The target is a DUF3303 domain-containing protein from Rhodospirillaceae.

Target sequence: MKNFICVHEFKSESLQEKYFEAIRYFEDRSVSSIKDGKAHFLMNFNNGTESMKMFCWWEAVDADAIIEKLGEMNVFFETECIEMNNVFDTRTDQS

Starting minibinder: SREEAERMARELEDAPDDPAEPSAIMARFFGYSIEELRRIADRVEDENPEVADAIREVVRELENQ

Predicted complex (target, then binder):
Amino acid sequence: MKNFICVHEFKSESLQEKYFEAIRYFEDRSVSSIKDGKAHFLMNFNNGTESMKMFCWWEAVDADAIIEKLGEMNVFFETECIEMNNVFDTRTDQS
Amino acid sequence: SREEAERMARELEDAPDDPAEPSAIMARFFGYSIEELRRIADRVEDENPEVADAIREVVRELENQ
């Protein structure tokens, strides 16, 4: 599994609005189950409707696996996945 | 496919007030259990019954798999 940072750009302001209107009903979501043997969603970073871009962290075998797992979510935005093999996470150094 | 995703995007943009399809997409994507989806639908019903109905339709789809 490799690490990817994926950039999602909403296809239009209308689709952005529909996305954020819908996602409010799912805010207490368990996201650890968004996975299959090829792709695993970890985090999303967004600024709501203030930005046409969102950023996601995935673990995956390749970018195509991420696009396939996104499935119907691809209706809302275009996605570019950038492979990043090195991670420095200061949260895990506390012990 | 990319071509189908673009067609669906145009259909959503042309639907003037259709919260059902965006909500169904979210319900299918986030990997909720049937019990979790039912709780969400019950919570949402008073605020937006169309969203609650869309979530319950996803539950029926999952039960028939």

Every structure here, and every gain, loss or lack of change, was estimated by computation rather than measured.

The first design made two swaps in the binder, E13F and V51L, and predicted binding was far weaker than for its parent, the starting sequence. In helix 1, E13 had hydrogen-bonded to target S12 and rested against target L15; in helix 4, V51 had touched target Y25. The variant could not be placed reliably, so its contacts were unknown. A lost hydrogen bond or added bulk could have been responsible.

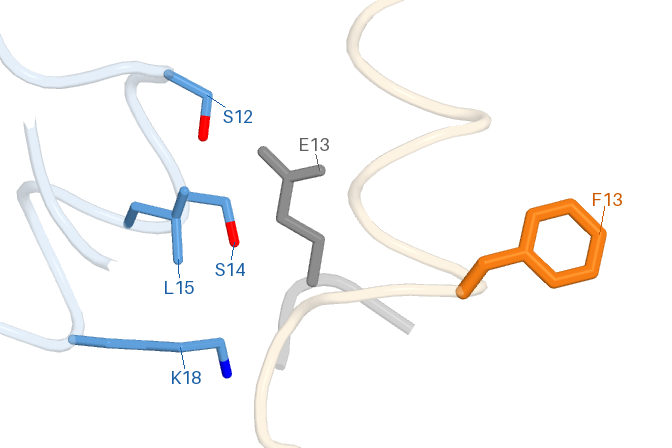
E13F laid onto the parent's pose near target S12, L15 and K18, with the old side chain gray, the new one orange and target residues blue. Only one of the repeated predictions is pictured each time, with dashes for its possible hydrogen bonds; only those that persist from model to model count as bonds in the text.

F30L, in helix 2, left predicted binding about the same. The ring had reached target I23, F26, R29 and I34, with a backbone hydrogen bond to target S33. Leucine kept only target F26, suggesting that the wider reach was dispensable.

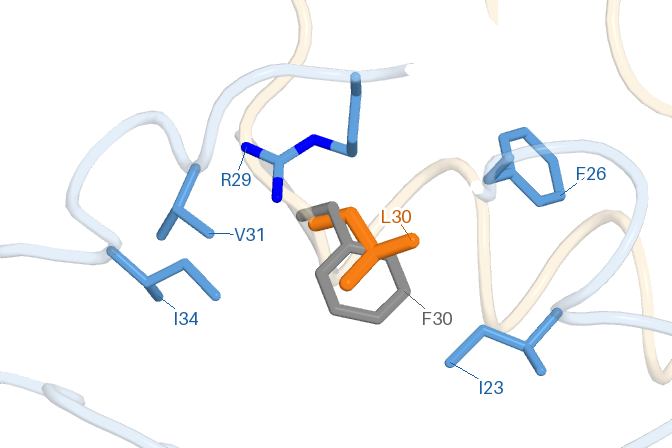
F30L beside target I23, F26, R29 and I34.

The loop swap D18S was neutral by the score. Neither side chain made steady contact with the target, which probably explained why removing the charge mattered little.

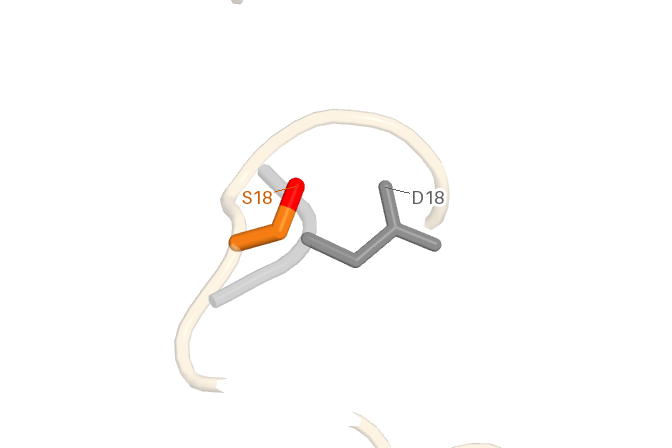
D18S, with no target residue close enough to draw.

With A9F and E13S, both in helix 1, the model found binding about as likely as before. Position 9 traded target V75 for K11, S12 and L15, while serine 13 gave up the hydrogen bond and only grazed the target. Either both swaps were harmless or one offset the other.

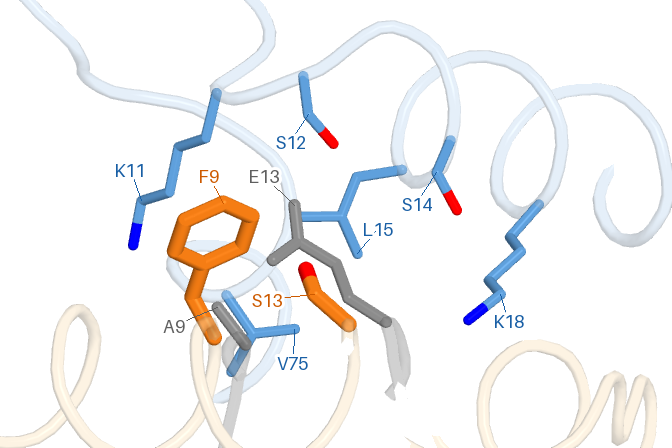
A9F and E13S near target K11, S12, L15 and V75.

P19L, at the start of helix 2, was predicted to boost binding. Proline had made no lasting contact, whereas leucine lay against target E21, presumably along the nonpolar part of that side chain. Binder D18 gained a backbone hydrogen bond to target K18, binder P22 also met K18, and binder S23 touched target F26, although binder A9 left target V75. The benefit may have come from this closer seating as well as from leucine itself. This design became the parent.

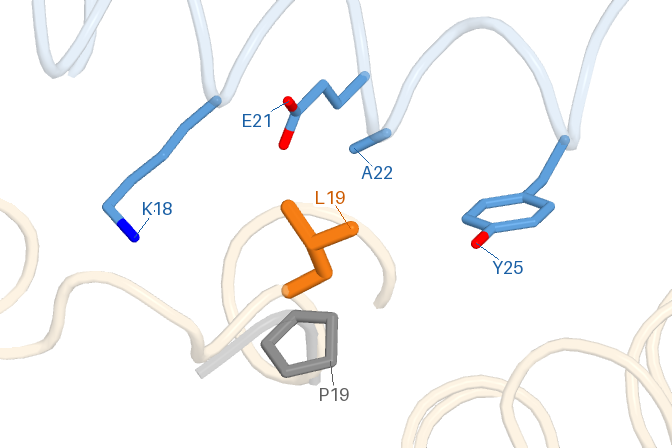
P19L near target K18, E21, A22 and Y25.

F30M made no appreciable difference to predicted binding. Methionine retained target I23 and F26 but lost I34, while binder F29 picked up target W58. A flexible hydrophobic chain apparently served as well as the ring.

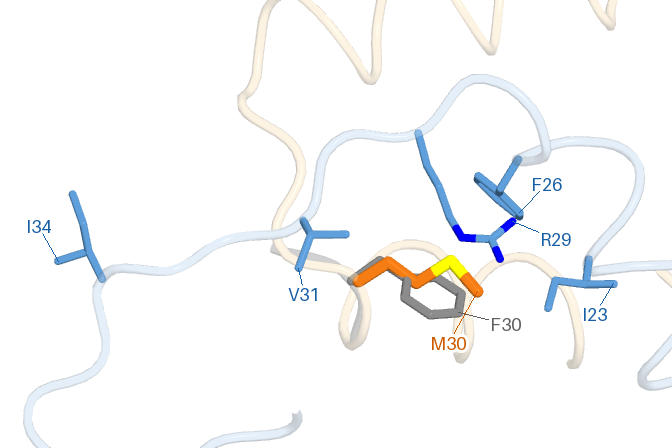
F30M beside target I23, F26 and I34.

The design combining E13S and V51M was predicted to bind more weakly. Serine kept the hydrogen bond to target S12 but lost L15; methionine reached target A22 as well as Y25, and binder S23 came off target F26. Because E13S had been tolerated alongside A9F, crowding at position 51 was a plausible cause, though an unproven one.

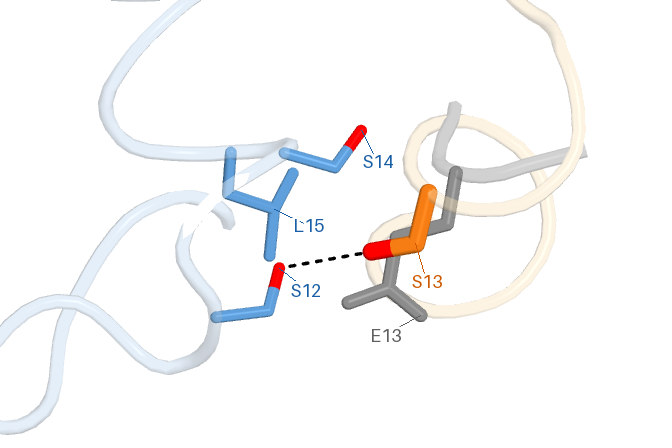
E13S beside target S12, S14 and L15.

M8P in helix 1 and E47A in helix 3 together left the score essentially level. Proline still touched target V75, while alanine gave up a salt bridge to target R24 and contact with Y25. That bridge seemed expendable, but the contacts did not explain why a helix-disrupting proline was tolerated.

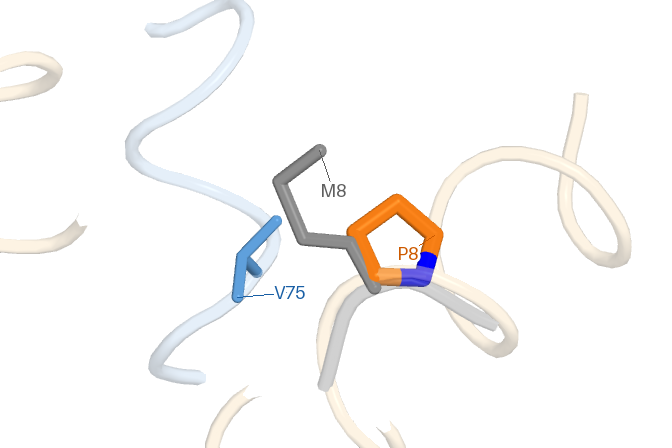
M8P beside target V75.

A27L in helix 2, paired with Y32L in the following loop, was predicted to diminish binding sharply. Leucine 27 still met target F26, but leucine 32 lost that ring and the tyrosine's hydrogen bonds to the backbone of target F26 and D28, keeping only target V31. Binder S23 and I55 also lost target F26. Extra bulk at 27, the missing tyrosine, or both had probably disturbed the fit around that ring.

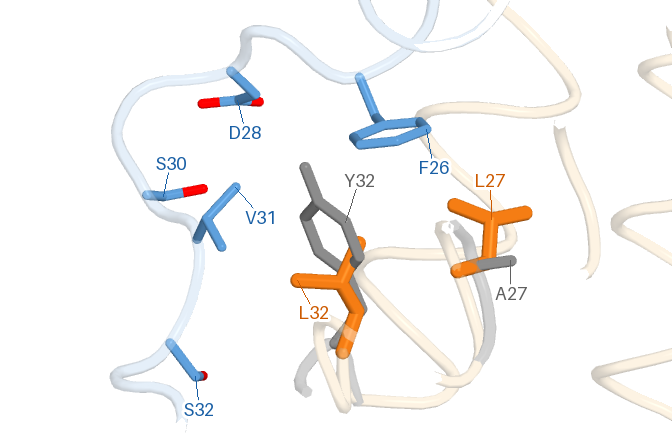
A27L and Y32L near target F26, D28 and V31.

S23M, in helix 2, was inferior by the score. Serine had touched only target F26, and methionine added target A22 and Y25, while binder E6 lost a salt bridge to target K11. The added contacts did not explain the decline; perhaps the longer chain was too large for the space.

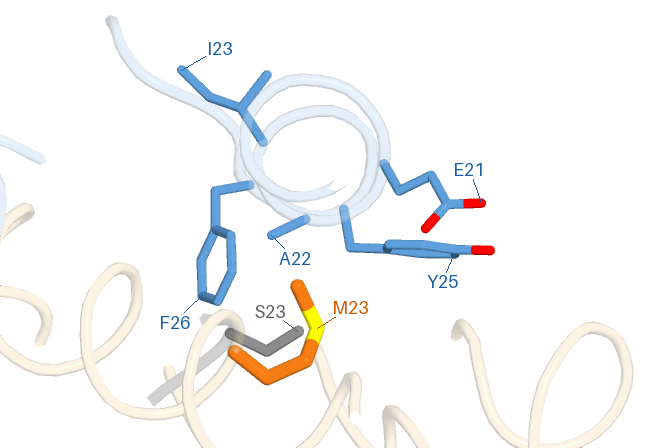
S23M among target A22, Y25 and F26.

Predicted binding held steady with R2K, at the start of helix 1. Lysine kept the positive charge but not the salt bridge to target E78, and the bridge from binder E6 to target K11 also vanished. Such pairs may contribute little when water can compete for them.

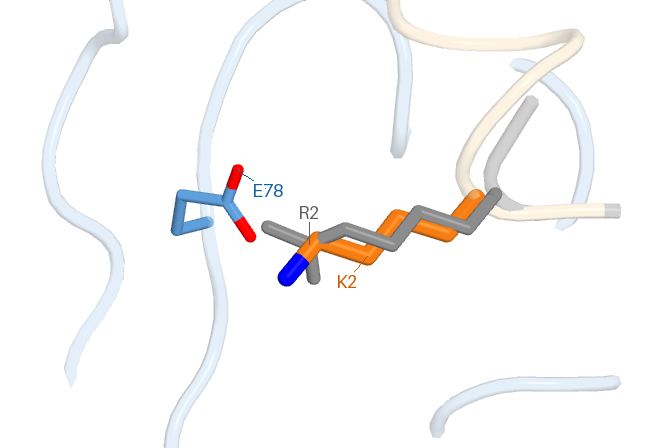
R2K near target E78.

The next design carried E6R in helix 1 and D18S in the loop, and was predicted to bind about as tightly as the parent. Arginine removed a like-charge pairing with target E78 but forfeited the bridge to target K11, so the effects may have cancelled. Serine 18 and binder A15 lost backbone hydrogen bonds to target K18, while binder I12's position, then still leucine, gained one.

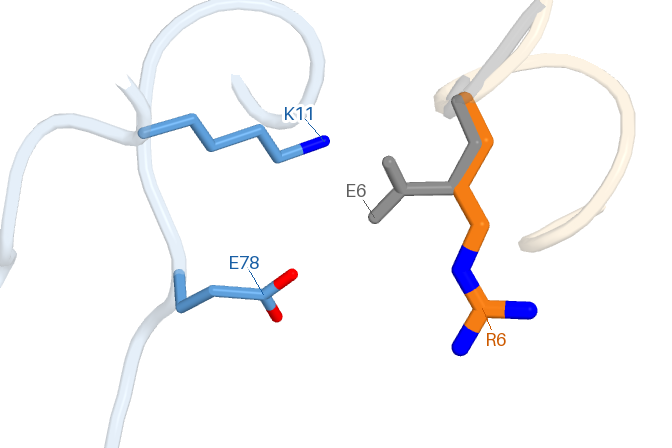
E6R near target K11 and E78.

P22Y, in helix 2, neither raised nor lowered predicted binding appreciably. Tyrosine kept the proline's contacts with target K18 and F76 and added L15, but binder M8 lost target V75. There seemed to be room for a ring, with no net reward.

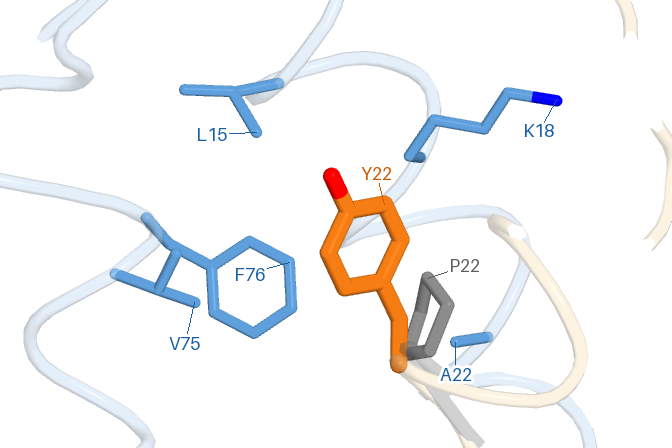
P22Y among target L15, K18 and F76.

Shrinking two side chains, with A9G and V51A, was also neutral by the score. Position 9 only brushed the target before and after, and alanine 51 kept just a faint touch on target Y25. Close contact at 51 looked optional, whereas both designs that enlarged it had fared worse, each with a second swap.

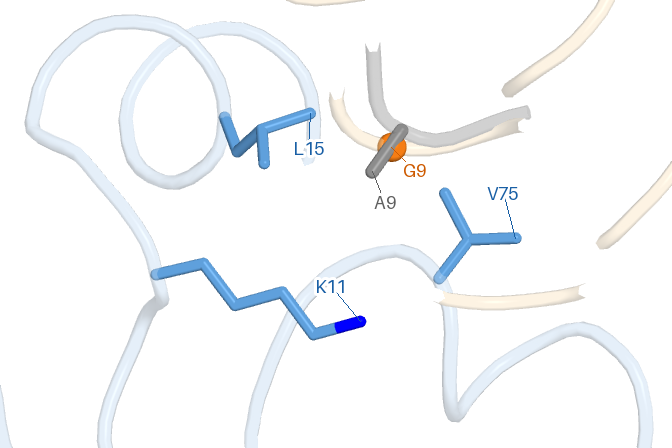
A9G near target K11, L15 and V75.

P22E and I25A, both in helix 2, made the binder less likely to bind, by the model. Glutamate still met target K18 and F76, but alanine lost target M73 and F76, retaining only E72. Losing hydrophobic cover was a likely cost, although the new charge beside target F76 could also have contributed.

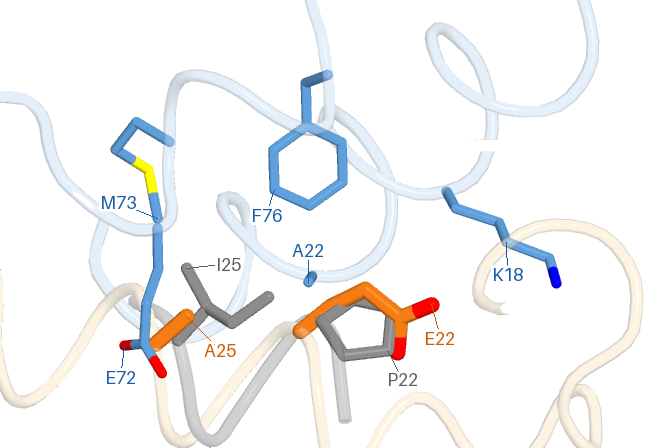
P22E and I25A near target K18, E72, M73 and F76.

With A27D alone, predicted binding was far weaker. Alanine had sat against target F26, and the variant yielded no trustworthy arrangement of the complex. Burying a charge beside an aromatic ring is usually costly. Taken with the design containing A27L, this suggested a snug site suited to a small nonpolar residue.

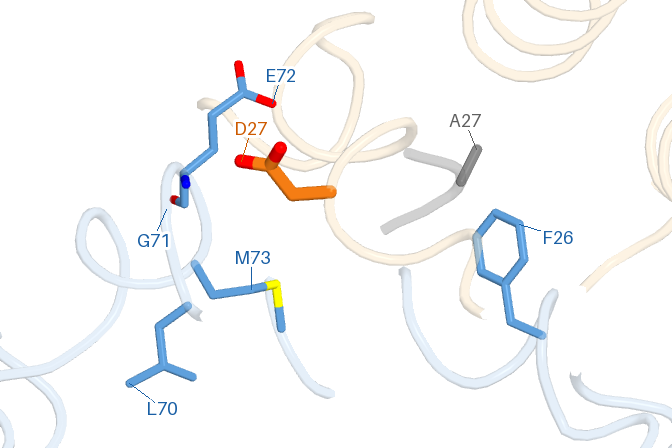
A27D laid onto the parent's pose near target F26, L70, E72 and M73.

A5L and L12I, both in helix 1, gave a design that was superior by the score. Leucine 5 offered a larger hydrophobic side chain to target V75, which alanine had already touched. Isoleucine 12 kept target L15 and K18 and added a backbone hydrogen bond to K18. Binder A9 gained target L15, while the bridge from binder E6 to target K11 disappeared. A better nonpolar fit was a reasonable explanation, but neither swap could be credited alone. Both were carried into the new parent.

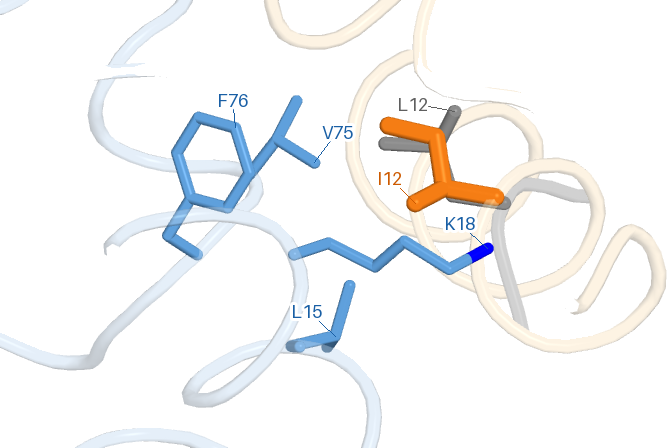
L12I near target L15, K18, V75 and F76.

I25N with M26V, in the middle of helix 2, was predicted to bind much more weakly. The polar asparagine lost target M73. Methionine 26 had spanned target Y19, A22, I23, F26, M73 and F76, whereas the shorter valine reached only I23, F26 and M73. Together the swaps probably left the hydrophobic center poorly filled.

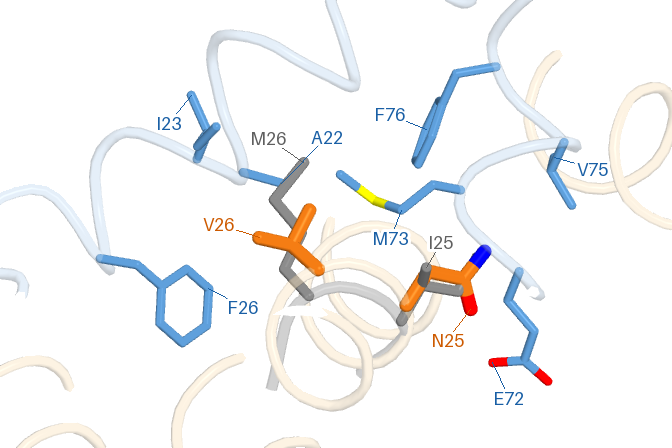
I25N and M26V among target A22, I23, F26, M73 and F76.

F29E with F30L, at the end of helix 2, left predicted binding roughly unchanged. Glutamate lost the ring's contacts with target I34 and L70 but lay along target G71, E72 and M73, hydrogen-bonding to the backbone of E72 despite their like charges. Leucine 30 touched target F26 and M73. The new contacts may have compensated for the missing rings.

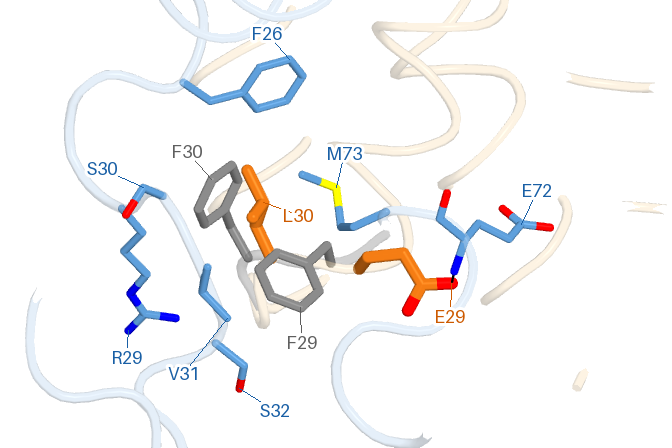
F29E and F30L near target F26, E72 and M73.

The best design overall carried A5L, L12I and P19L, and its predicted binding was stronger than that of the starting minibinder, with a confidently modelled interface.

Final sequence: SREELERMAREIEDAPDDLAEPSAIMARFFGYSIEELRRIADRVEDENPEVADAIREVVRELENQ

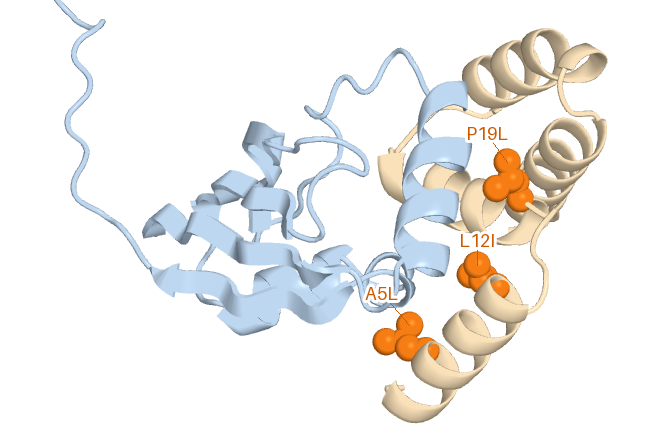
The final complex, with the target pale blue, the binder pale orange and side chains that differ from the start as orange spheres.

The predictions favored a hydrophobic center on binder helix 2: I25 against target M73 and F76, a long nonpolar chain such as M26 between target F26 and F76, and a small A27 against target F26. Binder Y32, I40 and I55 also bordered that ring. The evidence for I25, M26 and Y32 came only from paired swaps, and I40 and I55 were never varied. Around this center, the model preferred leucine at 19 against target E21, and L5 with I12 along target V75, L15 and K18.

The peripheral salt bridges appeared dispensable, and positions 29 and 30 did not need aromatic rings. The swaps the predictions argued against were a charge at 27 and a long side chain at 23 and, less certainly, added bulk at 27 or 51 and smaller or more polar residues at 25 and 26.